# Editing a nanobody against an SGNH hydrolase-type esterase

The target is an SGNH hydrolase-type esterase domain-containing protein from Micrococcales. Its site spans helices, strands and loops, mixing charged side chains, hydrophobic patches and exposed backbone.

Target sequence: MPAQPSAPQVRVTVYGSCVARDTMDLAGGDRFDVVAYIARQSLLSAGHDAAARFPADAQIDSEFQRRMMTGDFAGNLEQRLAEAAPETDVLLWDLADERHGVHLFDDGGVVTRSIDIVRVPEVVAAVDGARHLPFGTDEHFALWAPRAEHLRDVLTELGLLEKTIVLQVPWALVTTDGKSTPWSMGTSAREANAAYHRYYERLRELGFTIIELQPLGVLADPEHRWGLAPFHYTREVYEEITTRVFAQLDARREGTGQSGGAGESGAGE

Starting nanobody: DVQLQESGGGLVQAGGSLRLSCAASGSIDDFFYVGWWRQAPGKEREFVARINDYGIIYLADSVKGRFTISIDSAENTLALQMNRLKPEDTAVYYCFAFDDERYWGQGTQVTVSS

The predicted pose of the binder on its target:
Amino acid sequence: MPAQPSAPQVRVTVYGSCVARDTMDLAGGDRFDVVAYIARQSLLSAGHDAAARFPADAQIDSEFQRRMMTGDFAGNLEQRLAEAAPETDVLLWDLADERHGVHLFDDGGVVTRSIDIVRVPEVVAAVDGARHLPFGTDEHFALWAPRAEHLRDVLTELGLLEKTIVLQVPWALVTTDGKSTPWSMGTSAREANAAYHRYYERLRELGFTIIELQPLGVLADPEHRWGLAPFHYTREVYEEITTRVFAQLDARREGTGQSGGAGESGAGE
Amino acid sequence: DVQLQESGGGLVQAGGSLRLSCAASGSIDDFFYVGWWRQAPGKEREFVARINDYGIIYLADSVKGRFTISIDSAENTLALQMNRLKPEDTAVYYCFAFDDERYWGQGTQVTVSS
């Protein structure tokens, strides 16, 4: 039959930050419709309410940044996922916002140490009494791993687990011009990639579908609009991610639509 | 909360032009993307055009070459220039914005007579 007036879009929920967002911005085209975006939130913050600590008088110019920070202080990840679930065809999850760890309070509250927080003096003051728990430490992973299992259970209950794709994109070791990438917050790409490894392995053990790009094929772009960083990639990286996402969605559709008993999920790599 | 207000709809003969405008209560530059959707009677709402925060423009195939989307940051408005209009373009046109949630305007009627 002749072409349709417009192709249906894939409705995307993003739990993550620059990796998934830049993928959708630079390579998603008109094929993806981002319907929910949960950023600036470590998995450790979910359900660990510190909302009373958020400074109501904070001077935050962006309403988006304000909502992300207040949501993080409230630990609202699971609420946001439940709200998005009816509209979600795929959930893209990246671990970019885990990279700076969290602020732990004595009363059990948890706030993500996001890049946005460090730029707002009133919020910096609000977290001053907390202990910083760095990403990649044994203590961080020991707390994070059970939360990943809990999230799997939540996603299962919401009907989102089979729709979830984890984006495992290593920090780029080199730029397009062959130079080593700079360190980010005192961490090299090599060190970060080593620290992330067990987090992705835990997600693999839990049965998440993971798109893993190999370090050799991943370059940083010195001309990236957010500046040079080991996690600010070339357009080709984002295009590879979208290619693999569509391959996963196509495999899931064929398995679901063709056999009542095939058992093959689009999540199986 | 974000409020979007469309203007510029109306009745026009086939082959004519219209320019739609959308005013936003918050800064239009803060959104992941902004754009236009439309809904003809008895049909589902369909994508027309969007521009993202990188400035990258996407247009539906049915309007490529005829419609242009733009942002005026100084006036804090989004525009849709519609040229060589066809009866098939008859619809309610909705301004749309997204940051972490979806926001819709009230819609403005565009009617293209043959």

All structures and binding changes here are computed predictions, not experimental observations. Numbering runs sequentially along each chain. Every edit is in the binder, and each variant is compared with the current lead, initially the starting nanobody.

## Y33V/Y54R/L59K

What happens with valine in CDR1 and two positive side chains in CDR2?

Result: The variant is predicted to bind far more weakly and has no reliable pose. Binder Y33 had hydrogen-bonded to target D33 and V34, while Y54 bonded to target D22 and lay against L26 and R225. Losing either tyrosine may contribute.

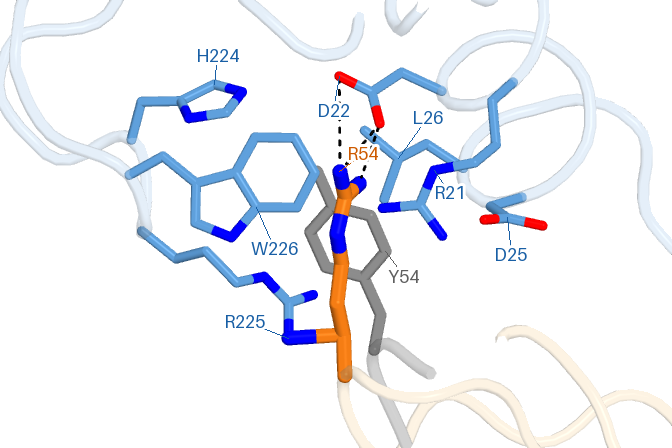
Y54R near target D22, L26 and R225, with the old side chain gray, the new one orange and target residues blue. In every panel, a dashed line is a polar contact in that particular model; some don't hold up in repeat predictions, and the text doesn't count them.

## D30N/D99I/D100R

How does replacing aspartates in CDR1 and CDR3 affect binding?

Result: The combination is computed to be strongly unfavorable, leaving placement uncertain. Binder D99 and D100 had formed salt bridges with target R67, and D100 also with R80. Arginine at 100 plausibly turns attraction into repulsion.

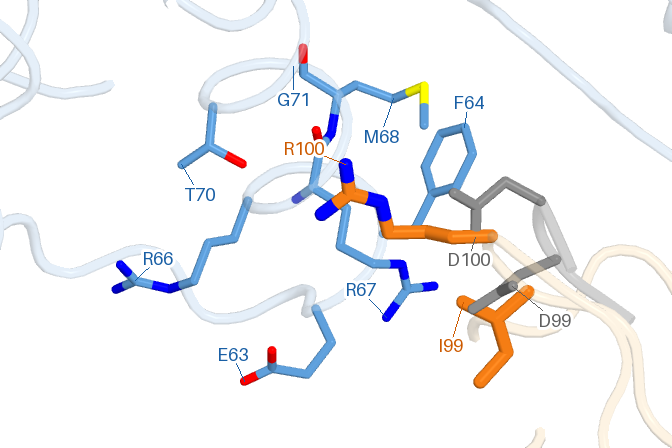
D100R and D99I, laid onto the earlier design's pose, near target F64, R67 and M68.

## F32N/Y33H/Y58W

What follows from exchanging aromatic residues in CDR1 and CDR2?

Result: Predicted binding is about unchanged. Binder position 32 trades packing on target R21 and Y37 for a hydrogen bond to D25. Binder H33 loses tyrosine's bonds, and W58 keeps only the contact with target G29. Gains and losses may cancel.

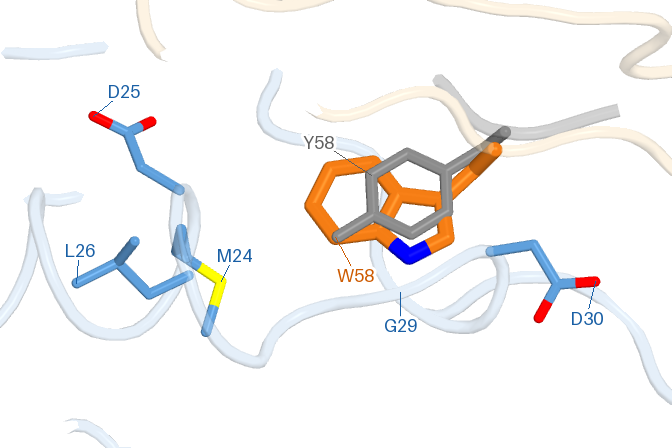
Y58W near target D25, L26 and G29.

## Y58H/D99Q/E101Q

What do histidine in CDR2 and two glutamines in CDR3 do?

Result: The variant is predicted to bind more tightly and becomes the current lead. Binder H58 gives up a bond to target D25's backbone but rests on G29 and D30. Binder Q99 hydrogen-bonds to target R67 in place of a salt bridge, Q101 grazes target V35, and D100 loses its bridge to target R80. These contacts do not clearly explain the gain.

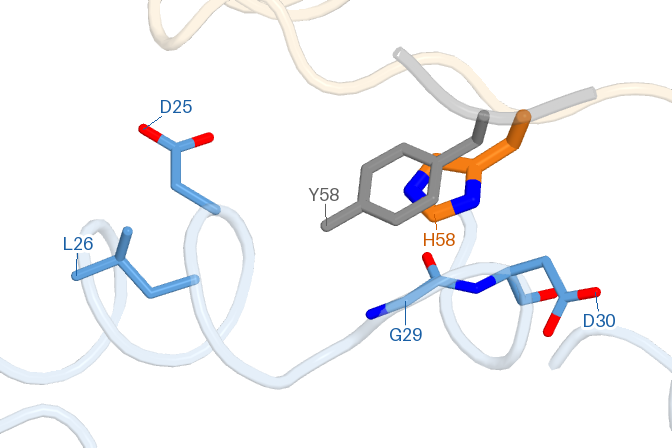
Y58H near target D25, G29 and D30.

## H58N/Q99D

How does asparagine at 58 fare with aspartate restored at 99?

Result: The pair is computed to be roughly neutral, so the current lead stays. Binder D99 regains its salt bridge with target R67, while N58 touches G29 but not D30. That bridge brings no evident advantage in this combination.

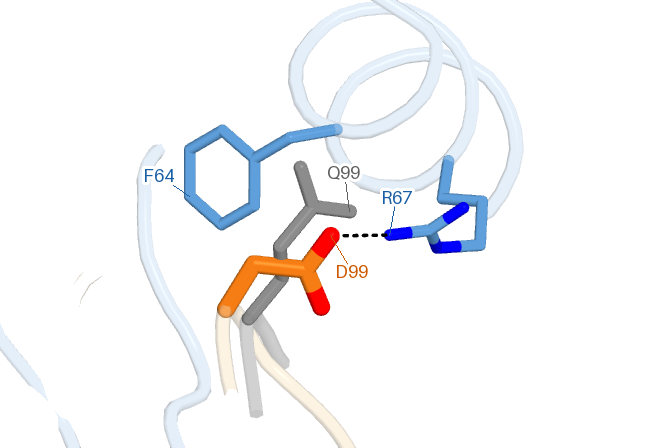
Q99D near target F64 and R67.

## R102Y

What happens when this CDR3 arginine becomes tyrosine?

Result: The edit is computed to be unfavorable. In the current lead, binder R102 forms a salt bridge with target D33. Tyrosine hydrogen-bonds there and packs against V35, apparently too little to replace the charge pairing.

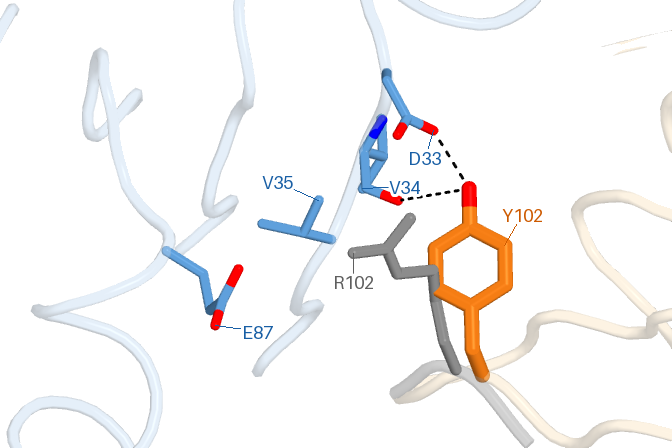
R102Y near target D33, V34 and V35.

## R50G/F98W/Y103A

What does resizing side chains in CDR2 and CDR3 do?

Result: Binding is predicted to be much weaker, with no dependable placement. Binder R50 had bonded to target D33 and the backbone of G29 and F32, and Y103 to target R67. Glycine and alanine cannot supply those side-chain bonds, and tryptophan may crowd the target's V34–Y37 strand.

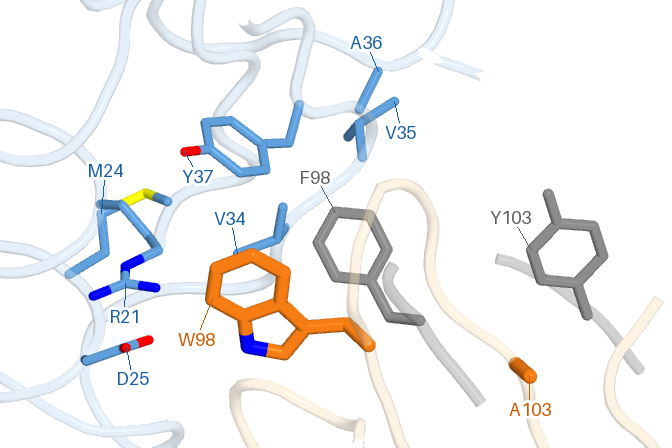
F98W and Y103A, with target V34, V35, A36 and Y37.

## D53S

How does serine compare with aspartate at this CDR2 position?

Result: The edit is computed to make little difference. Binder D53 bridged to target R21 and R225 but sat near the like-charged D25. Serine hydrogen-bonds to D25 and R225, so relieved repulsion may offset the lost bridges.

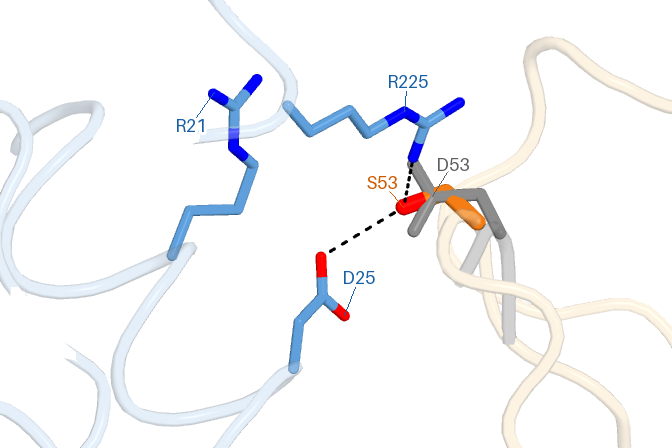
D53S near target R21, D25 and R225.

## D53I

How does isoleucine compare at the same position?

Result: This edit is computed to be favorable and joins the current lead. Binder I53 keeps the backbone hydrogen bond to target R225 and packs against R225 and W226. Since serine also removed the charge without a gain, nonpolar contact is the likelier explanation.

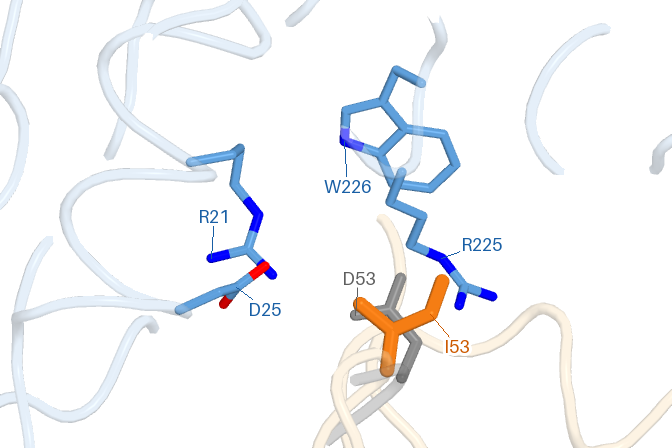
D53I near target R21, D25, R225 and W226.

## Y33L/R50Y/R102W

What do leucine in CDR1 and aromatics in CDR2 and CDR3 do?

Result: The variant is predicted to bind much more weakly, and its pose is unresolved. Binder R50 and R102 both formed salt bridges with target D33, which neutral rings cannot replace. Leucine also lacks the hydroxyl that binder Y33 offered target D25.

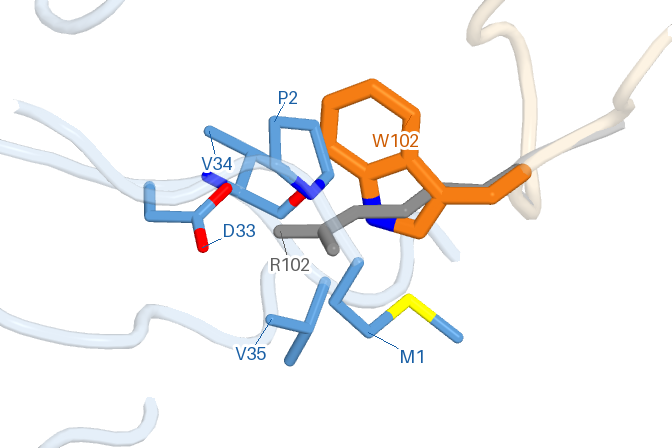
R102W near target D33, V34 and V35.

## Y33M/F98M

What happens with methionines in CDR1 and CDR3?

Result: Tighter binding is predicted, and both edits enter the current lead. Binder M33 makes no lasting contact, whereas tyrosine engaged target D25 and V34. Binder M98 still lies along target V34–A36 but no longer reaches Y37. The contacts leave this gain unexplained.

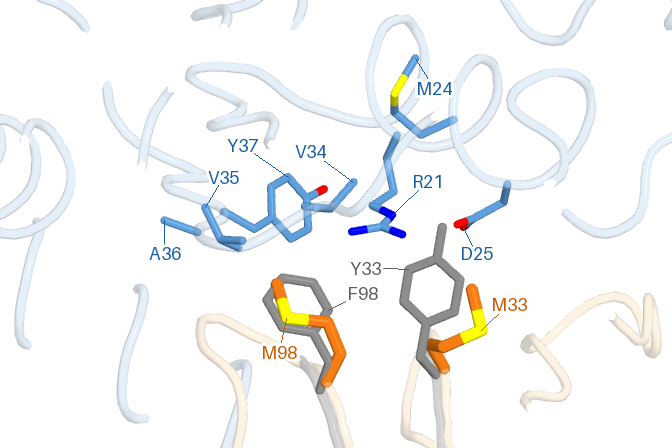
F98M and Y33M near target D25, V34, A36 and Y37.

## R50L/Q99Y/R102Q

How do leucine in CDR2 and tyrosine and glutamine in CDR3 fare?

Result: Together they are computed to be highly unfavorable. Binder L50 loses hold of the target, and Q102 offers target D33 only a hydrogen bond. Binder Y99 packs on target E63 and F64 but drops the bond to R67. Losing both bridges to D33 is a likely contributor.

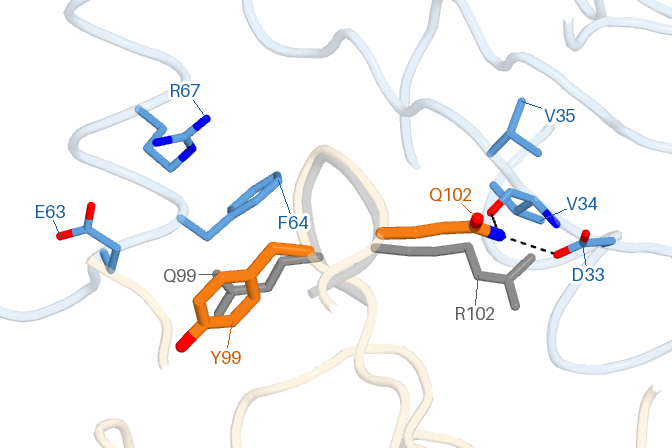
R102Q and Q99Y near target D33, V34, E63, F64 and R67.

## M98F

What does restoring phenylalanine in CDR3 do?

Result: Predicted binding stays about level, and the current lead keeps M98. The ring regains contact with target Y37 without evident benefit. This suggests that Y33M drove the earlier gain from the methionine pair.

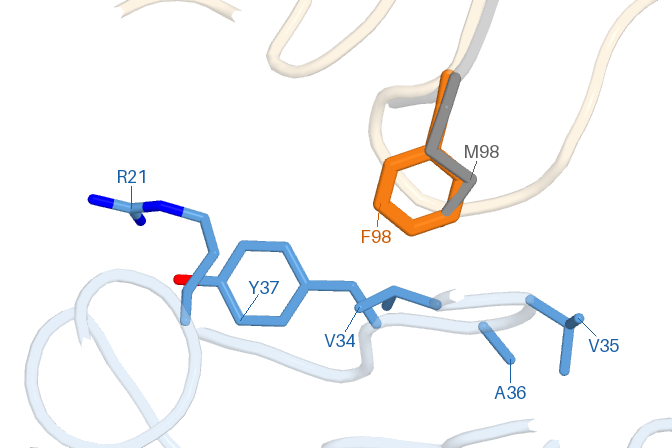
M98F near target V34, V35, A36 and Y37.

## R102A

What happens when this CDR3 side chain is shortened to alanine?

Result: The variant is predicted to bind far more weakly. Alanine loses the salt bridge with target D33 and only brushes V35. Tyrosine cost less in an earlier lead, perhaps because it touched both residues.

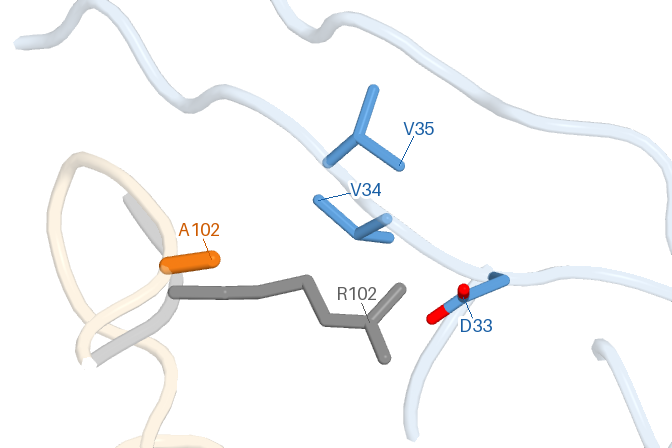
R102A near target D33, V34 and V35.

## I56K/Y103G

What follows from lysine in CDR2 and glycine in CDR3?

Result: The pair is computed to be unfavorable. Binder K56 packs on target L26 more than isoleucine did but approaches the positive R235, while G103 loses tyrosine's bond to target R67. Either could outweigh the bonds gained between binder H58 and target Q9, and binder D100 and target R80.

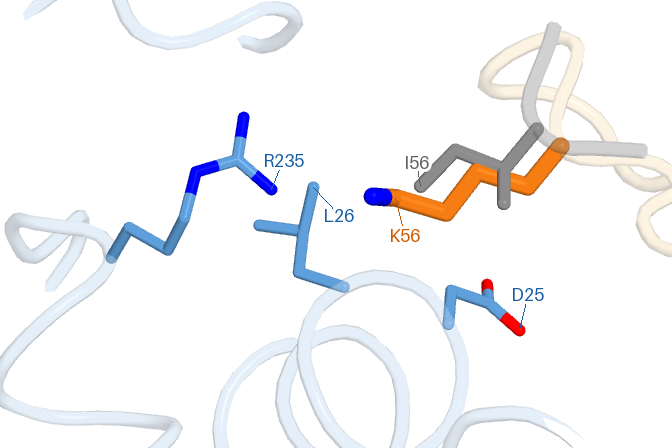
I56K near target D25, L26 and R235.

## What this target wants from a binder

The best design carries Y33M/D53I/Y58H/F98M/D99Q/E101Q. It has a confidently modelled interface and is predicted to bind far more tightly than the start.

Final nanobody: DVQLQESGGGLVQAGGSLRLSCAASGSIDDFFMVGWWRQAPGKEREFVARINIYGIIHLADSVKGRFTISIDSAENTLALQMNRLKPEDTAVYYCFAMQDQRYWGQGTQVTVSS

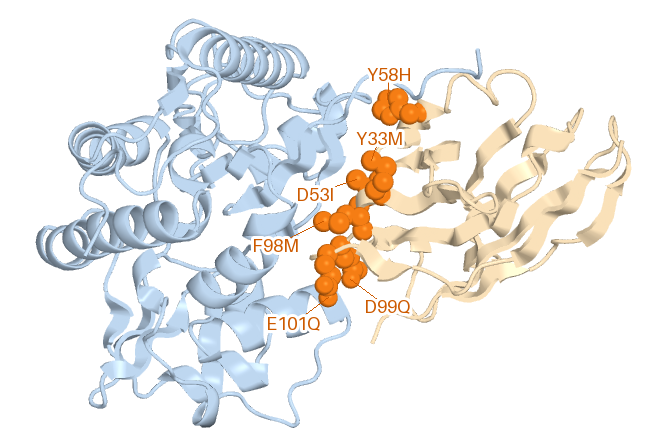
The final complex, target pale blue and binder pale orange, with side chains that differ from the start as orange spheres.

The predictions favor arginines at binder 102 and 50, both pairing with target D33, though only 102 is tested alone. They favor isoleucine at binder 53 against target W226, methionine or phenylalanine at 98 along the V34–A36 strand, and apparently methionine over tyrosine at 33.

Binder Y54 anchors on target D22, L26 and R225, and H58 rests on G29 and D30. Binder Q99, D100 and Y103 give target R67 polar or acidic partners. Evidence for these positions comes only from combined edits.

The predictions argue against stripping target D33 of its positive partners and, less certainly, against positive charge at binder 54, 56 or 100, near the target's arginines.